# Side-chain preferences of a nanobody at the F40 loop of a glyoxalase I family protein

## The target and its site

The target is a lactoylglutathione lyase/glyoxalase I family protein from rosids, and the sequence shown may be one domain of it. Enzymes of this name help clear methylglyoxal, a toxic by-product of sugar metabolism.

Target sequence: MAAAEGVSLNHIARESTDVKRLSKFYQEMFGFEEVETPDFGELKIIWLRLPSSSLLIHLIQHSNGELAPSSSIPVKDPSHIRLGHHLCFSISNLHSFHNTLKDKGIETFETTNGNIKRVFFYDPDGNELEVFASIEDSS

The binder is a nanobody of 116 residues, numbered sequentially along the chain shown.

Starting binder sequence: EVQLVESGGGLVQAGGSLRLSCAASGSISNTFAMGWYRQAPGKQRVVVASILSTGRKFYSNSVKGRFTISRDNAKNTVYLQMNSLKPEDTAVYYCWLFRYTAKYYWGQGTQVTVSS

The site combined a loop running from target V35 to L43, with F40 prominent in it, a second loop carrying N10 and H11, and strand residues W47, R49, L56 and H58. In the starting model, binder F32, A33, S50, L52, F58 and W96 all packed against target F40. Binder F98, A102 and Y104 covered the ground between E36 and W47, and Y100 reached H11 and H58. Structures and effects alike were computed, not measured in any experiment. Each round below was compared with the template, meaning the best design up to that point.

## The F40 face and the tip of CDR3

Round 1 combined S50K/F58Y/Y100F/A102V. In the template, S50 packed on target F40, and F58 on F40, E42 and L43. Y100 packed on H11 and H58 and made a backbone hydrogen bond to H58, while A102 sat against V35, W47 and L56. The combination was expected to reduce affinity greatly, and the starting design remained the template. The model found no trustworthy placement for the variant, so its new contacts cannot be read. One plausible contributor was K50, which put a charge where a small side chain had faced aromatic F40.

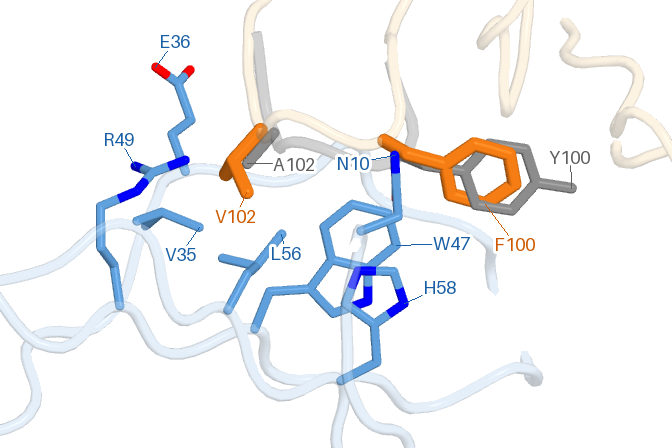
Close-up of Y100F/A102V near target V35, W47, L56 and H58, with the old side chains in gray, the new ones in orange and the target's residues in blue. Dashes in these pictures mark polar contacts in a single prediction; the description keeps to bonds found in a majority of the models.

Round 2 took the same template and made F32H/S50G/F58L/Y104E. F32 had packed on target F40 and W47, S50 on F40, F58 on F40, E42 and L43, and Y104 on E36 and P38. A large loss of affinity was predicted, and the template stayed as it was. Again the binder had no reliable modelled position. H32 and E104 both replaced apolar contact area with more polar groups, which may have weakened the packing.

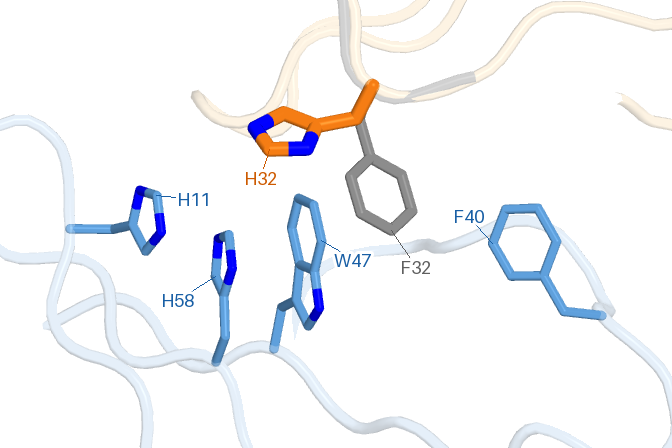
Close-up of F32H, modelled onto the template's pose, near target F40 and W47.

Round 3 brought K57T/F58L/W96M/Y100L. K57 had no steady contact with the target. F58 covered F40, E42 and L43, W96 packed on P38 and F40, and Y100 held H11 and H58 as before. This set was expected to enhance affinity, and it became the new template. L58 now packed on L43 alone and M96 on P38 alone, while L100 lay only loosely near N10, H11, W47, L56 and H58. T57 still touched nothing steadily. Elsewhere, the Y37 side chain gained a hydrogen bond to the backbone of target D39, K64 formed a salt bridge with E42, and L52 moved from F40 to L43. The backbone hydrogen bond from T101 to R49 was lost. The new polar contacts may have outweighed the lost packing, but four swaps came together and none can be credited alone.

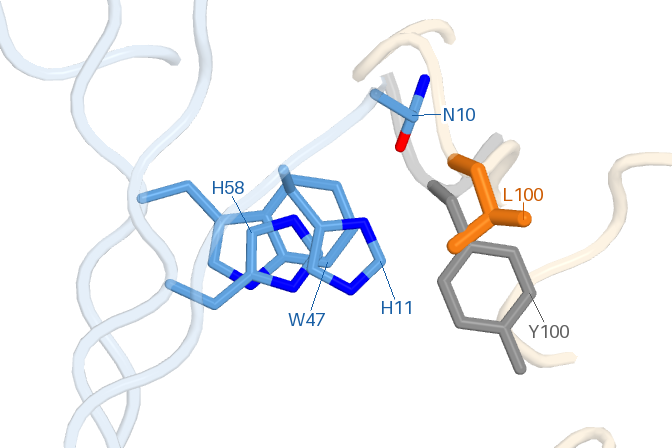
Close-up of Y100L near target N10, H11, W47 and H58.

Round 4 tested F32R/L100E/Y104K on the new template. F32 packed on target F40 and W47, L100 made its loose contacts around H11 and H58, and Y104 both packed on and hydrogen-bonded to E36. The trio was expected to reduce affinity greatly, so the template from round 3 was kept. No dependable pose emerged. All three swaps introduced charge, and R32 in particular would have placed it against an apolar, aromatic patch, a likely part of the problem.

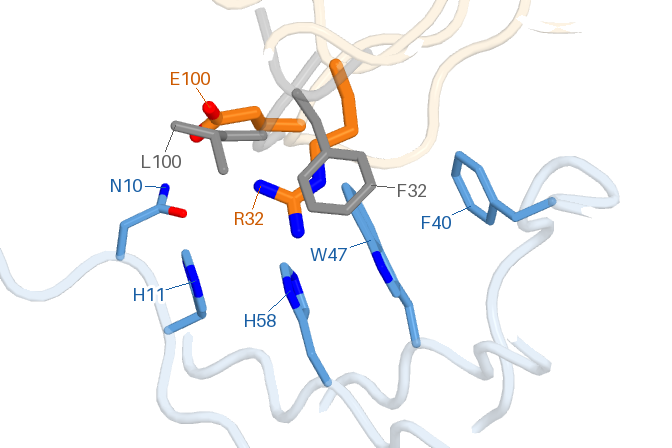
Close-up of F32R/L100E near target H11, F40, W47 and H58.

## Under CDR3: H11, W47 and H58

Round 5 made M96F/R99V/L100Y. M96 packed on target P38, R99 only grazed W47, and L100 rested lightly around H11 and H58. Affinity was expected to be essentially unchanged, and the template was retained. F96 still packed on P38, and V99 stayed at the margin of W47. Y100 regained packing on H11 and H58 and the backbone hydrogen bond to H58. N30 also bonded to N10, and L52 and L58 packed on F40, but Y37 lost its bond to D39 and L52 its contact with L43. These gains and losses probably offset one another.

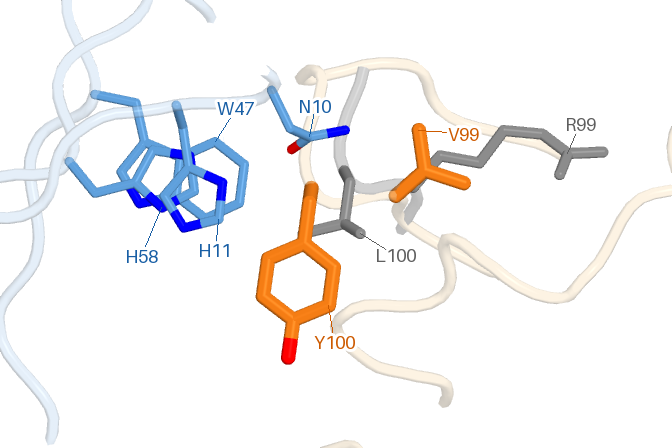
Close-up of R99V/L100Y near target N10, H11, W47 and H58.

Round 6 joined R56F/M96I/R99F/L100M. R56 made slight contact with target L43, M96 packed on P38, R99 skirted W47, and L100 kept its loose contacts. The outcome was a large predicted drop in affinity, with no change of template. The variant could not be placed with confidence, and the contacts offer no explanation for the size of the fall.

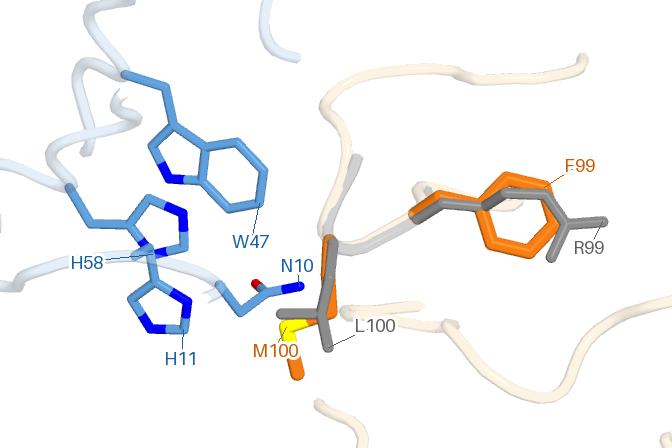
Close-up of R99F/L100M near target N10, H11, W47 and H58.

Round 7 swapped L58Y/M96F/Y104N. L58 packed on target L43, M96 on P38, and Y104 packed on and hydrogen-bonded to E36. Together they were expected to reduce affinity greatly, and the round 3 design stayed in place. No credible pose was obtained. F96 had been tolerated in round 5, so suspicion falls more on Y58 and N104. The latter exchanged a large aromatic side chain for a small polar one.

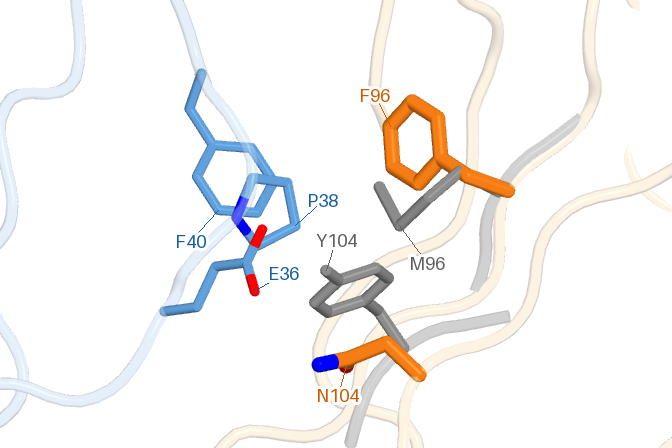
Close-up of M96F/Y104N, modelled onto the template's pose, near target E36, P38 and F40.

Round 8 turned to F32W/S50Y/F98N. F32 packed on target F40 and W47, S50 on F40, and F98 on T37, P38, F40 and W47. Here too a severe loss of affinity was predicted, and the template did not change. The interface could not be modelled reliably. N98 would have put a polar side chain into a largely apolar setting, which may have contributed, though both other swaps added bulk near F40.

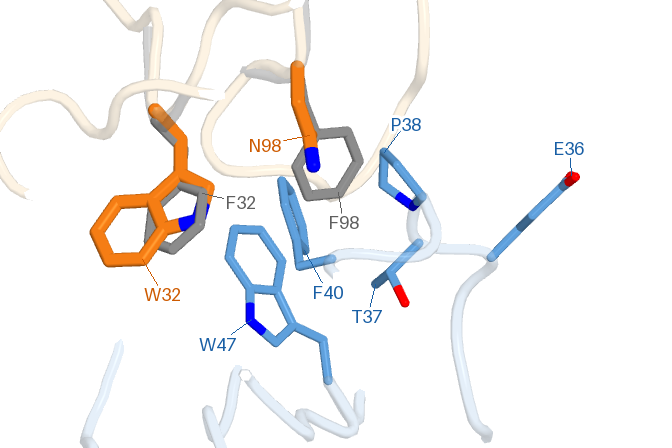
Close-up of F32W/F98N, modelled onto the template's pose, near target T37, P38, F40 and W47.

Round 9 consisted of F32I/R56W/L100Y. F32 again covered target F40 and W47, R56 lay at the edge of L43, and L100 sat loosely by H11 and H58. The set was expected to reduce affinity greatly, leaving the template untouched. No settled pose resulted. Y100 had been neutral in round 5, so F32I and R56W are the likelier causes, but they were not separated. I32 would have kept an apolar side chain while losing the aromatic ring.

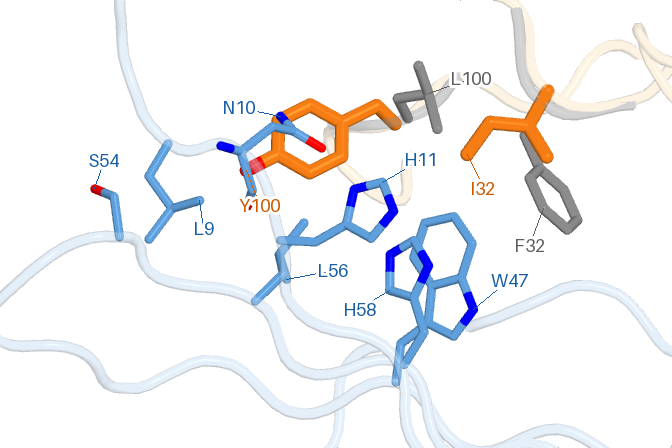
Close-up of F32I/L100Y, modelled onto the template's pose, near target H11, W47, L56 and H58.

## The loop from E36 to F40

Round 10 paired F98L with T101N and Y104L. F98 packed on target T37, P38, F40 and W47, T101 had no steady contact, and Y104 packed on and hydrogen-bonded to E36. The combination was expected to enhance affinity and became the new template. L98 kept all four of its predecessor's contacts. L104 gave up the hydrogen bond but packed on both E36 and P38. The backbone of N101 bonded to R49, and that of L100 to H58, while Y37 and W106 newly packed on P38. The added apolar contact around P38 may explain part of the gain, which belongs to the set as a whole.

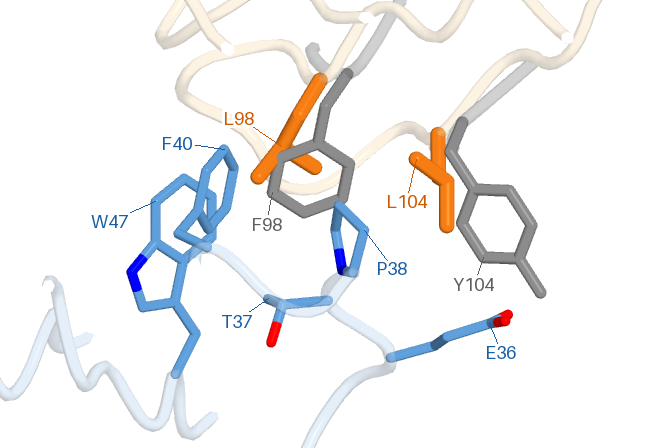
Close-up of F98L/Y104L near target E36, T37, P38, F40 and W47.

Round 11 applied S50A/R99Q/L100I. S50 packed on target F40, R99 touched W47 only in passing, and L100 packed on H11 with its backbone bonded to H58. Affinity was expected to stay about level, so the round 10 design remained the template. A50 still packed on F40 and Q99 still grazed W47. I100 kept the earlier contacts and added N10, and L58 reached F40. The small, apolar A50 and the leucine-like I100 probably preserved the existing packing.

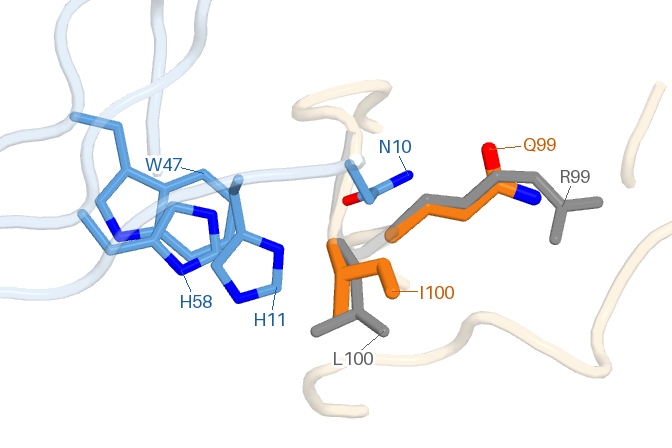
Close-up of R99Q/L100I near target N10, H11, W47 and H58.

Round 12 made L98F/L100F/N101T, returning positions 98 and 101 to their starting residues. L98 packed on target T37, P38, F40 and W47, L100 packed on H11 with its backbone bond to H58, and the backbone of N101 bonded to R49. This was expected to reduce affinity, and the template was kept. F98 no longer packed on F40, and F100 held H11 without the bond to H58, while T101 preserved the one to R49. Y37 and M96 also lost their packing on P38 and F40 respectively, and L52 shifted from L43 to F40. The bulkier rings at 98 and 100 may have disturbed the fit.

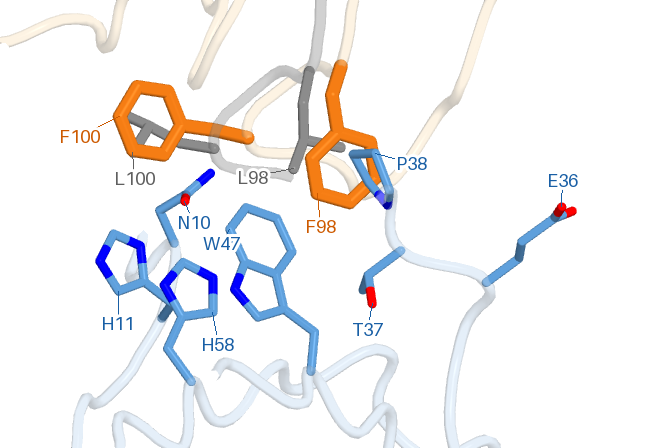
Close-up of L98F/L100F near target H11, T37, P38, W47 and H58.

## The CDR1 and CDR2 side, and back to CDR3

Round 13 introduced T31I/S53D/R99Y. Neither T31 nor S53 had a steady contact with the target, and R99 only brushed W47. The set was expected to enhance affinity, and it replaced the template. None of the swapped residues gained a firm contact: I31 and D53 still had none, and Y99 stayed at the fringe of W47. The visible gain was a salt bridge between binder R56 and target E42, set against the loss of L98's packing on T37 and P38. That pairing of opposite charges may have helped, but the contacts do not show how the swaps produced it.

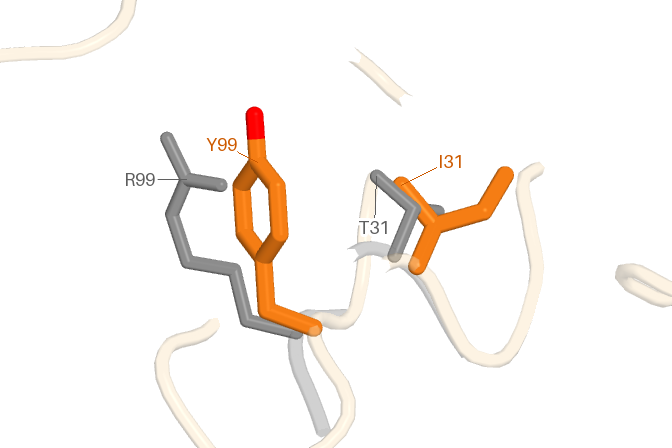
Close-up of T31I/R99Y, with no target residue close enough to be drawn.

Round 14 tried L58F/L100K/L104M. L58 packed on target E42 and L43, L100 on H11 with its backbone bond to H58, and L104 on E36 and P38. The trio was expected to reduce affinity, and the round 13 design stayed as the template. F58 kept only L43, whereas K100 and M104 retained the contacts of the leucines they replaced. R56 lost its salt bridge with E42, although K64 formed one instead. F32 lost L43, and L98 regained P38. Reduced contact along the E42–L43 edge is a possible reason, but not a proven one.

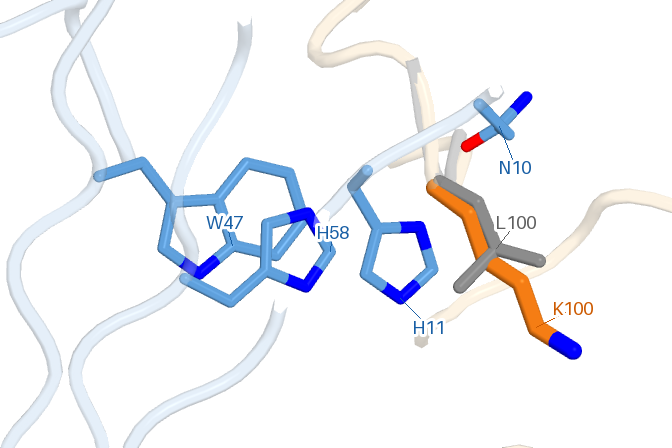
Close-up of L100K near target N10, H11, W47 and H58.

Round 15 combined F32H/L100Y/A102D. F32 packed on target F40, L43 and W47, L100 on H11 with its backbone bond to H58, and A102 on W47 and L56. It was expected to reduce affinity greatly, so the template again stood. The model gave no firm position for the binder. D102 would have set a negative charge against apolar W47 and L56, a likely contributor alongside the loss of the F32 ring.

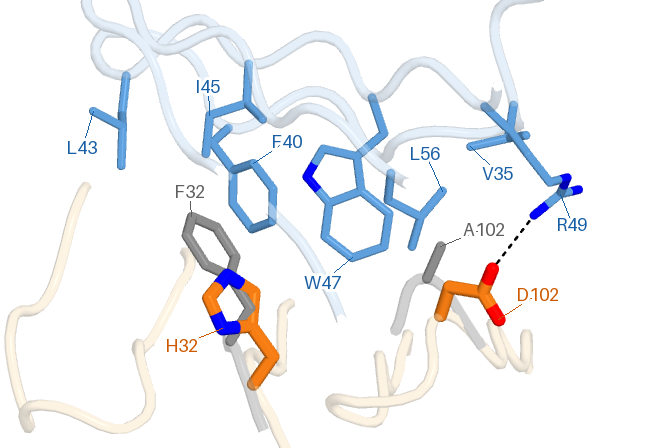
Close-up of F32H/A102D near target F40, L43, W47 and L56.

## The final design

The best design overall was the one from round 13. It was expected to enhance affinity greatly relative to the start, and its interface was modelled with confidence.

Final binder sequence: EVQLVESGGGLVQAGGSLRLSCAASGSISNIFAMGWYRQAPGKQRVVVASILDTGRTLYSNSVKGRFTISRDNAKNTVYLQMNSLKPEDTAVYYCMLLYLNAKLYWGQGTQVTVSS

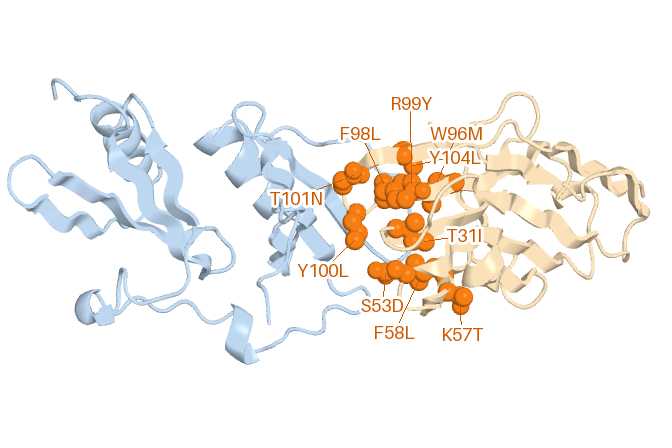
The whole final complex, with the target in pale blue, the binder in pale orange and the side chains that differ from the start as orange spheres.

## What this target wants from a binder

The predictions favored an apolar binder surface wrapped around target F40, P38 and W47. Position 32 kept phenylalanine throughout: H, R, W and I all appeared in sets with large predicted losses, though never alone. Position 50 suited something small. Serine and alanine both packed on F40, while sets with K, Y or G fared badly, so small size alone may not be enough.

In CDR3, leucine served well at 98 and 104, against the E36–F40 loop and W47. Asparagine at 98, and E, K or N at 104, came only in sets that fared far worse, which argues for avoiding polar or charged side chains there. Position 96 accepted methionine, and phenylalanine in one setting. Position 100 tolerated L, Y or I beside H11 and H58, whereas sets with F, M, E or K did worse. At 102 alanine was never bettered, and neither added bulk nor negative charge found support.

Polar contacts helped at the rim. The final model kept R56 paired with target E42, the Y37 side chain bonded to the backbone of D39, and backbone bonds from L100 to H58 and N101 to R49. Those last two depend on how CDR3 lies more than on which side chains it carries. At position 58, leucine covered E42 and L43 in the final design, and sets that put an aromatic residue back there did not improve on it. Because the swaps were always made in groups, these remain preferences to test one at a time.